An acidic protein surface poses a chemical problem: its carboxylates are well solvated, and a binder must repay the water it displaces while reaching the nonpolar groups between them. The target here, a zinc-binding protein from Methanomicrobiaceae (possibly one domain of it), offered such a mixed site across helices, strands and loops. The binder was a nanobody. All structures and binding outcomes were predicted by computer, not measured.

Target sequence: MTDDESPVVLVTCSGISNTGKCTTRAAVQLRQRNPDLIDYHIAASGEGSMAVLEGLDPGSLRVIVIDGCEDFCGRKKAEQCGLVPAGHVVATDCGVVKSGMDEPKFADIEALCRAVKTKMHR

Starting nanobody: QVQLVESGGGSAQPGGSLRLSCAVSGSSVSTNPMGWFRQAPGKQRELVARIGASGRRTNYADSVKGRFTISRDNGWNTVYLQSNSLKPEDSAVYYCNVVVYRDGTPLAEPYWGQGTQVTVSS

The two are predicted to dock like this:
Amino acid sequence: MTDDESPVVLVTCSGISNTGKCTTRAAVQLRQRNPDLIDYHIAASGEGSMAVLEGLDPGSLRVIVIDGCEDFCGRKKAEQCGLVPAGHVVATDCGVVKSGMDEPKFADIEALCRAVKTKMHR
Amino acid sequence: QVQLVESGGGSAQPGGSLRLSCAVSGSSVSTNPMGWFRQAPGKQRELVARIGASGRRTNYADSVKGRFTISRDNGWNTVYLQSNSLKPEDSAVYYCNVVVYRDGTPLAEPYWGQGTQVTVSS
Repeated sequence: MTDDESPVVLVTCSGISNTGKCTTRAAVQLRQRNPDLIDYHIAASGEGSMAVLEGLDPGSLRVIVIDGCEDFCGRKKAEQCGLVPAGHVVATDCGVVKSGMDEPKFADIEALCRAVKTKMHR
Repeated sequence: QVQLVESGGGSAQPGGSLRLSCAVSGSSVSTNPMGWFRQAPGKQRELVARIGASGRRTNYADSVKGRFTISRDNGWNTVYLQSNSLKPEDSAVYYCNVVVYRDGTPLAEPYWGQGTQVTVSS
């Protein structure tokens, strides 16, 4: 009969740059490894984003935004959709270096995942 | 390929109970939250209850808290909604839902069952 913590939604930039790809890879990995902590994932650059949340009250969601860089595409998308971020992580603040459209390094994906998990505990 | 089949609907007296079931076939949904939604005539579809992938995290609409319980079986292929202390305002078509993600991508597709009618006499 208990109602648990708010559903957790990751909102990612998910652009084509290495930092944007890193946000996608981190969110996928986080969801796969932490099914009890992460409920939904929406990409700012992707299709079908709001259908995922149909019937859910935006104010009832815990939103963590994961951006690749200071363009803040993920944060902007969340705000446009009426979602209020509870946390915001930027890959370039976590040591990920912009390198064009390269595939992200595994170490960078792991660093971003750790930063996101830290935000989820707050 | 994913199919959701609801069952357990029907008529009830005020104060009565019904147990709704949703069987999922055609894909593994072990990492996906699932939910029950309802739609009364002239109203928007609304969340009734959702359950996380492992069955440990649940959320309820305020209107059903304390009366309805969502659960899922050990194999994650069936989700239940135990609906106690039924009221006439609970009358609606009840739908089961899951959101399925393509591996390695943020692309997601929601799947809905056909619905099962719950009618609580006034």

Numbering ran sequentially along each chain, not by an antibody convention. At the start, the binder's CDR2 arginines paired with target D36 and D39, CDR3 lay against target R31, H41 and V52, and the framework met target E54, G55 and L56. Each variant was built on the best design so far and compared with it.

The first variant, G104E, changed a CDR3 glycine that grazed target V28. The substitution was predicted to be tolerated, without gain. The glutamate only brushed target V28 and Q32, probably too peripheral to matter, although binder R45 lost its salt bridge to target E54. The starting design stayed.

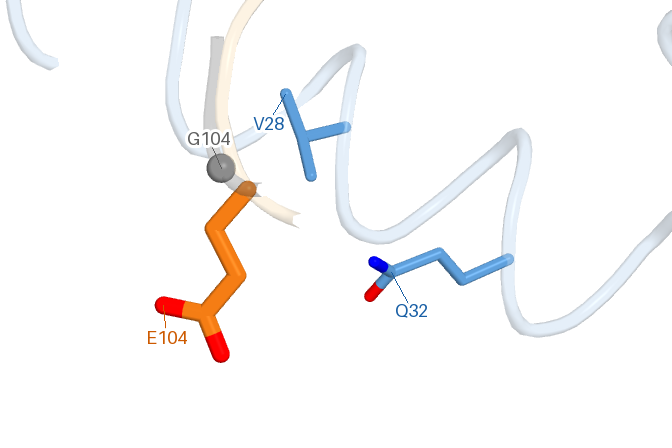
G104E near target V28 and Q32, with the old side chain in gray, the new one in orange and target residues in blue. Each close-up shows one of several predicted models, with close polar atoms joined by dashes; a bond that most other predictions lack is treated as absent in the text.

P33V replaced a CDR1 proline resting on target D39 and Y40. Predicted binding was about the same. Valine met the same two residues, suggesting that either small nonpolar side chain could fill the space, and proline was retained.

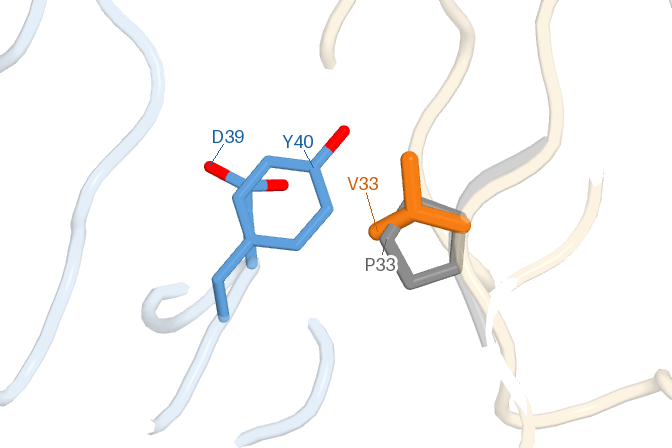
P33V beside target D39 and Y40.

In CDR2, A53V enlarged an alanine that lay against target P35. The computed effect was neutral, and the substitution was set aside. Valine still touched only that proline, so its extra methyl groups apparently found nothing more to cover.

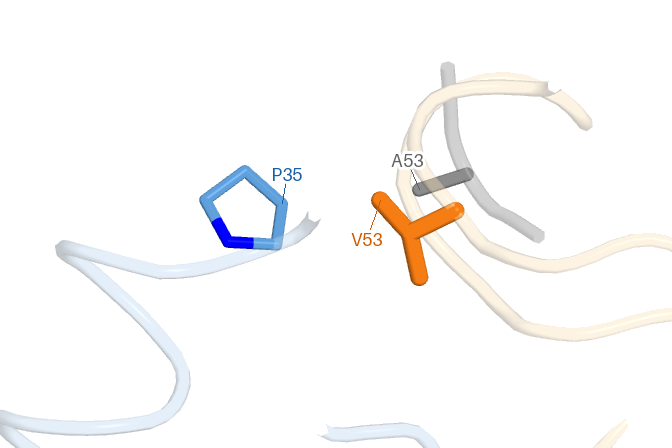
A53V beside target P35.

S54N altered the neighboring serine, which hydrogen-bonded to target D36. The variant was predicted to bind about as tightly as the start and was not kept. Asparagine made only glancing contact with the aspartate, implying that the serine's hydrogen bond was worth little.

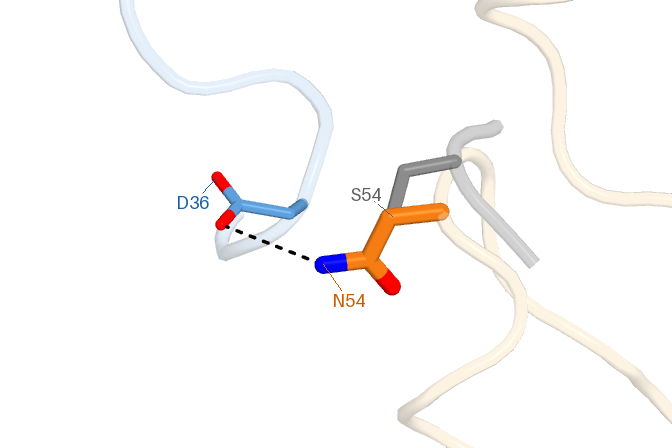
S54N with target D36.

D103P placed proline at a CDR3 position with no stable target contact. Predicted binding hardly moved, so aspartate remained. Proline found no partner either, while in the framework binder F37 gained contact with target E54 and binder L47 lost a backbone hydrogen bond to target G55.

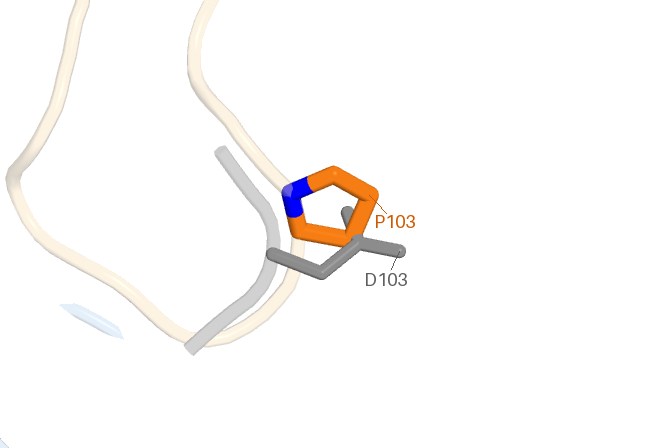
D103P, with no target residue near enough to draw.

R57Y/Y101W changed two loops together. In CDR2, R57 had touched target D4, bonded to the backbone of target S6 and D36, and formed a salt bridge with target D39. In CDR3, Y101 had leaned on target R31 and H41 and bonded to the latter's backbone. The pair was predicted to be tolerated but offered no advantage and was dropped. Y57 lay against target E5, D36 and R122, and W101 against target R31, Y40 and H41. Aromatic packing may have replaced the lost polar bonds, though the two effects could not be separated.

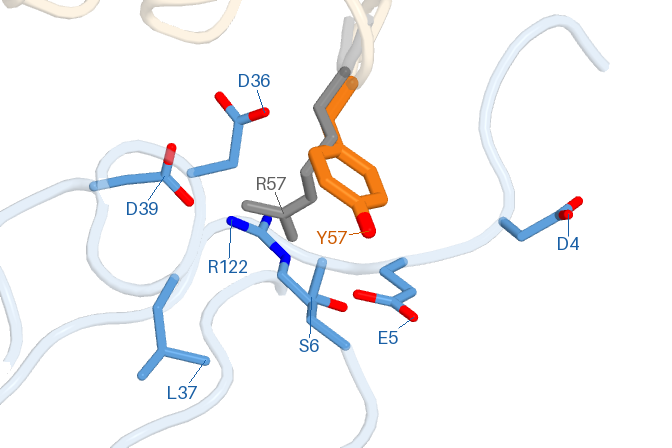
R57Y among target D4, E5, S6, D36, L37, D39 and R122.

S54G removed the CDR2 hydroxyl that bonded to target D36. The predicted effect was positive, and this became the best design so far. G54 formed a backbone-to-backbone hydrogen bond with target P35, binder R57 gained a salt bridge to target E5, and framework contacts rearranged. Since asparagine had also given up the serine's bond without benefit, the gain plausibly came from glycine's small size or backbone freedom.

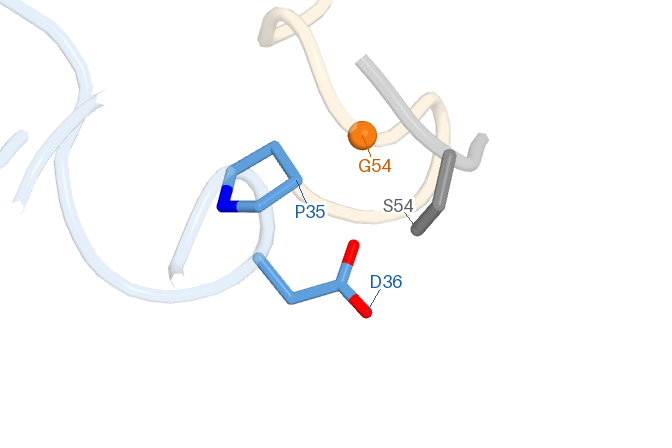
S54G with target P35 and D36.

With G54 in place, G52W put an indole on a CDR2 glycine that skimmed target D39. This variant was predicted to bind more weakly and was discarded. Tryptophan reached target P7, V9, D39, Y40, V52, L56 and L61, but the nanobody shifted, and binder R50 lost its salt bridge to target D39 and hydrogen bond to target Y40. Making room for the ring probably cost more than its contacts returned.

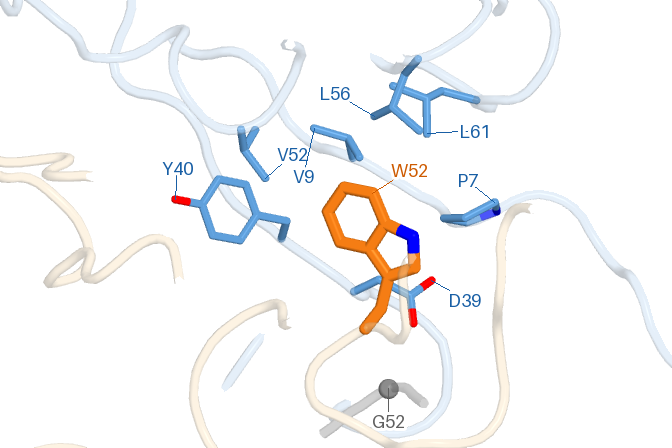
G52W among target P7, V9, D39, Y40, V52, L56 and L61.

R57H exchanged the CDR2 arginine that now paired with target E5 and D39 and bonded to the backbone of target S6. Computed binding was essentially unchanged, and arginine stayed. In a shifted pose, histidine hydrogen-bonded to target D39 and the backbone of target D4, while binder R50 turned from target D39 to the backbone of target V52 and E54. The new bonds seemingly offset the lost salt bridges.

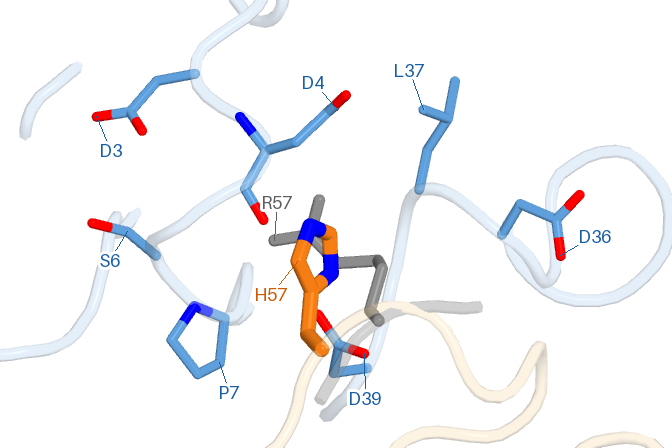
R57H with target D3, D4, S6, P7, D36, L37 and D39.

T105S trimmed a methyl group from a CDR3 threonine in faint contact with target V28. The predicted effect was negligible, and threonine was kept. Serine touched that valine just as lightly, as might be expected at the interface rim.

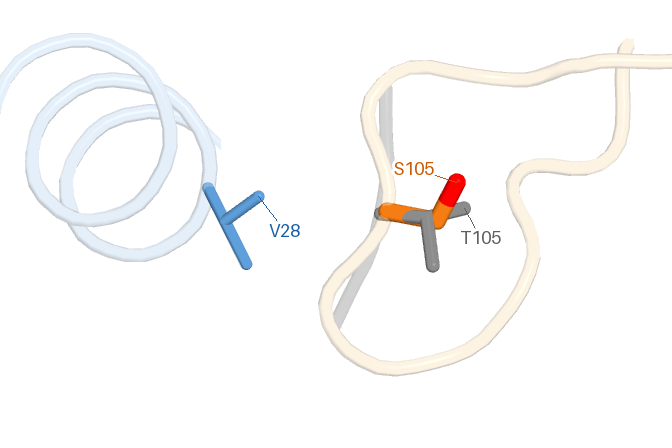
T105S near target V28.

Y101L replaced the CDR3 tyrosine that lay against target R31, Y40 and H41 and bonded to the histidine's backbone. It was predicted to be severely damaging and was rejected. Leucine retained only the contact with target R31, and binder G54 lost its bond to target P35. Hydrophobicity alone was apparently no substitute for a long, flat ring.

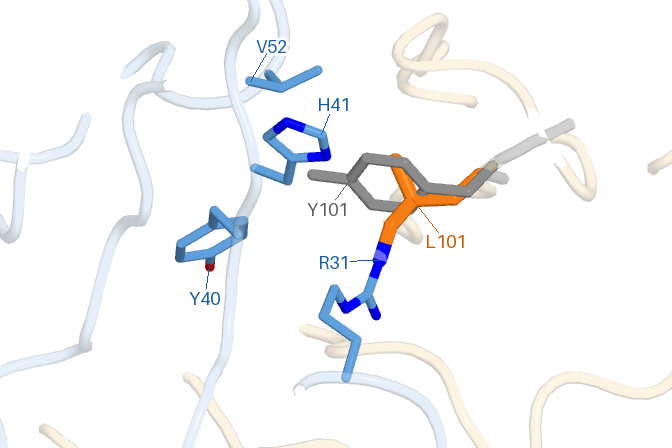
Y101L with target R31, Y40, H41 and V52.

V99I lengthened a CDR3 valine that sat against target V52. The variant was predicted to bind more tightly, so I99 joined G54 in the best design so far. Isoleucine had the same partner, and binder L107 lost contact with target E47. The contacts did not explain the gain, though a snugger nonpolar fit was possible.

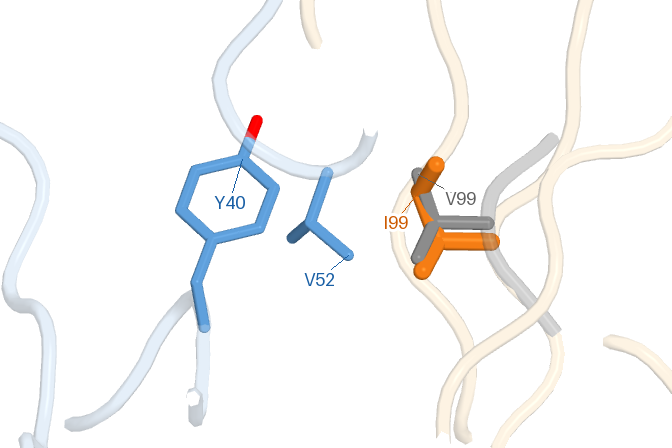
V99I beside target Y40 and V52.

Y101Q put an amide in place of the tyrosine, which still contacted target R31 and H41 and bonded to the H41 backbone. This was computed to be strongly unfavorable, and tyrosine stayed. Glutamine touched and hydrogen-bonded to target H41 but left target R31 behind. Taken with leucine's result and the tolerated tryptophan-containing pair, this suggested that a broad aromatic surface mattered more than a hydrogen bond alone.

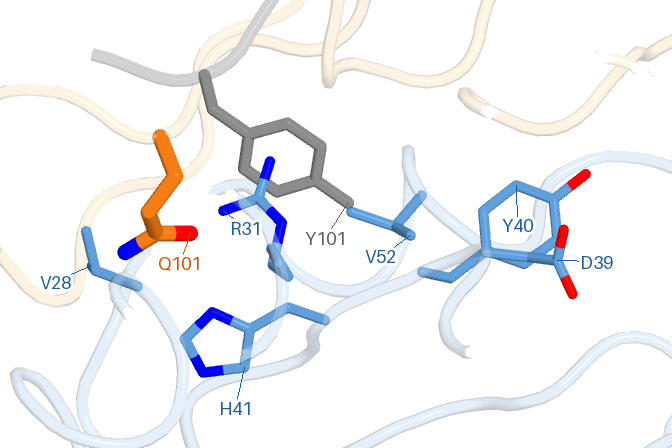
Y101Q among target V28, R31, D39, Y40, H41 and V52.

N59R changed a CDR2 asparagine that touched target P7 and bonded to the backbone of target D3 and E5. Predicted binding held level, so the substitution was not adopted. Arginine kept the target E5 and P7 contacts and reached target L56 and S60, while binder R50 traded its salt bridge for backbone hydrogen bonds. Gains and losses may have cancelled.

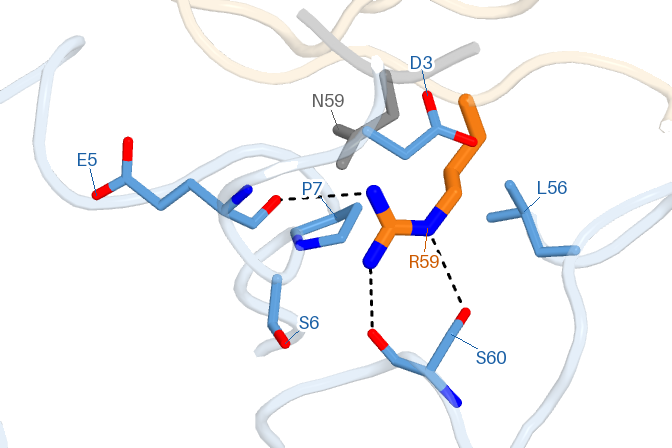
N59R with target D3, E5, S6, P7, L56 and S60.

N32F/L107D altered one residue in CDR1 and one in CDR3, neither then in steady contact with the target. The pair was predicted to be advantageous, and both substitutions were carried forward. F32 merely grazed target R31, whereas D107 lay against target E47 and hydrogen-bonded to its backbone. A carboxylate can accept a bond from a backbone amide even when that residue is itself acidic. Elsewhere, binder A53 bonded to the backbone of target D39, and binder R50 left that aspartate for the backbone of target V52 and E54. The same rearrangement had accompanied N59R without benefit, so it was unlikely to be the whole explanation. Neither substitution was tested alone, and neither could take the credit.

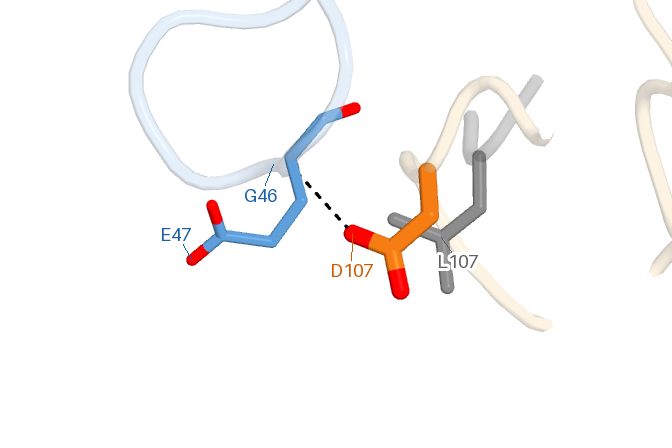
L107D beside target G46 and E47.

G52L added a branched side chain to the CDR2 glycine, now lightly touching target D39 and Y40. The predicted effect was strongly negative, and glycine was retained. Leucine pressed against target D36 and D39, while binder A53 lost its backbone bond to target D39 and binder R50 lost contact with target L56. As with tryptophan, bulk here probably kept the loop from seating closely.

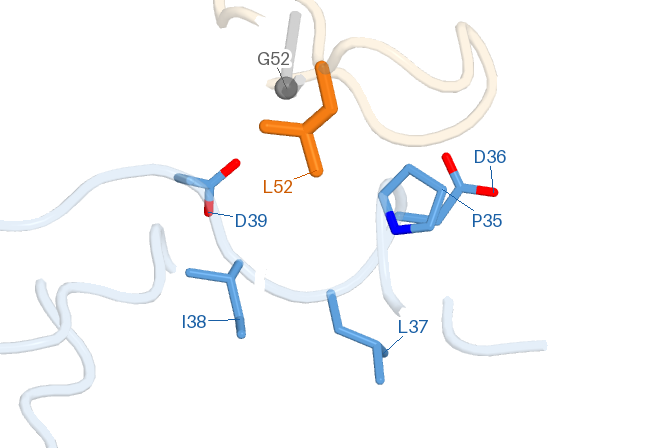
G52L, with the old binder laid onto the new pose, near target P35, D36, L37, I38 and D39.

I99V restored the original CDR3 valine where isoleucine now contacted target A51 and V52. The variant was predicted to bind much more weakly, so isoleucine stayed. Valine touched target Y40 and V52, framework contacts shifted, and binder R50 lost its bond to the backbone of target V52. Both comparisons at this position favored isoleucine, and the larger difference here suggested that the rearranged interface depended more on its volume.

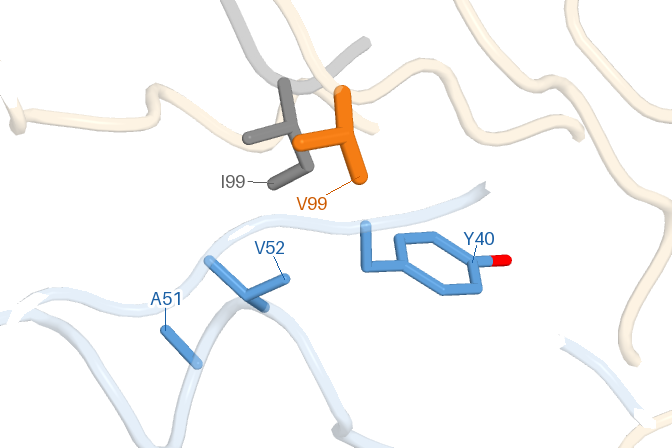
I99V with target Y40, A51 and V52.

The best design overall carried N32F/S54G/V99I/L107D. It was predicted to bind far more tightly than the start, with a confidently modelled interface.

Final nanobody: QVQLVESGGGSAQPGGSLRLSCAVSGSSVSTFPMGWFRQAPGKQRELVARIGAGGRRTNYADSVKGRFTISRDNGWNTVYLQSNSLKPEDSAVYYCNVIVYRDGTPDAEPYWGQGTQVTVSS

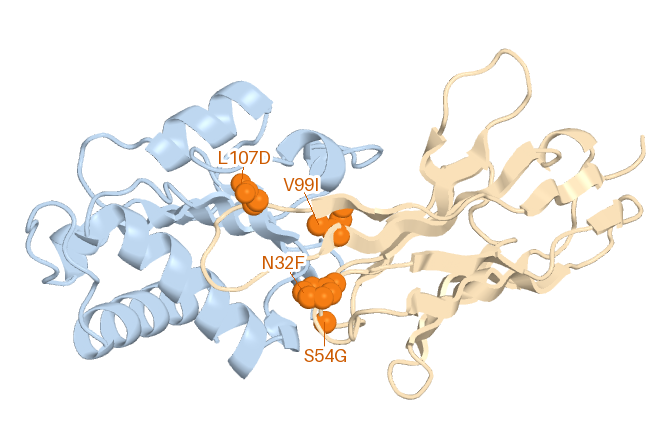
The whole final complex, with the target in pale blue, the binder in pale orange and side chains that differ from the start as orange spheres.

Against this target, the predictions favored two CDR3 anchors: an aromatic residue at binder position 101, with tyrosine covering target R31 and H41, and isoleucine at 99 against target A51 and V52. In CDR2 they favored glycine at 52 and 54, probably to allow a close approach to the target stretch from P35 to Y40. They also favored binder F32 and D107 as a pair, with the aspartate and neighboring A108 bonding to the backbone of target E47.

Binder R45 and R57 supplied salt bridges to target E54 and D39, and R50 bonded to target backbone, but individual charge pairs could be lost with little predicted cost. The substitutions tried at binder positions 33, 53, 57, 59, 103, 104 and 105 made little difference. What the predictions disfavored was bulk at 52, a shorter side chain at 99 and loss of the ring at 101, even when the replacement made new contacts of its own.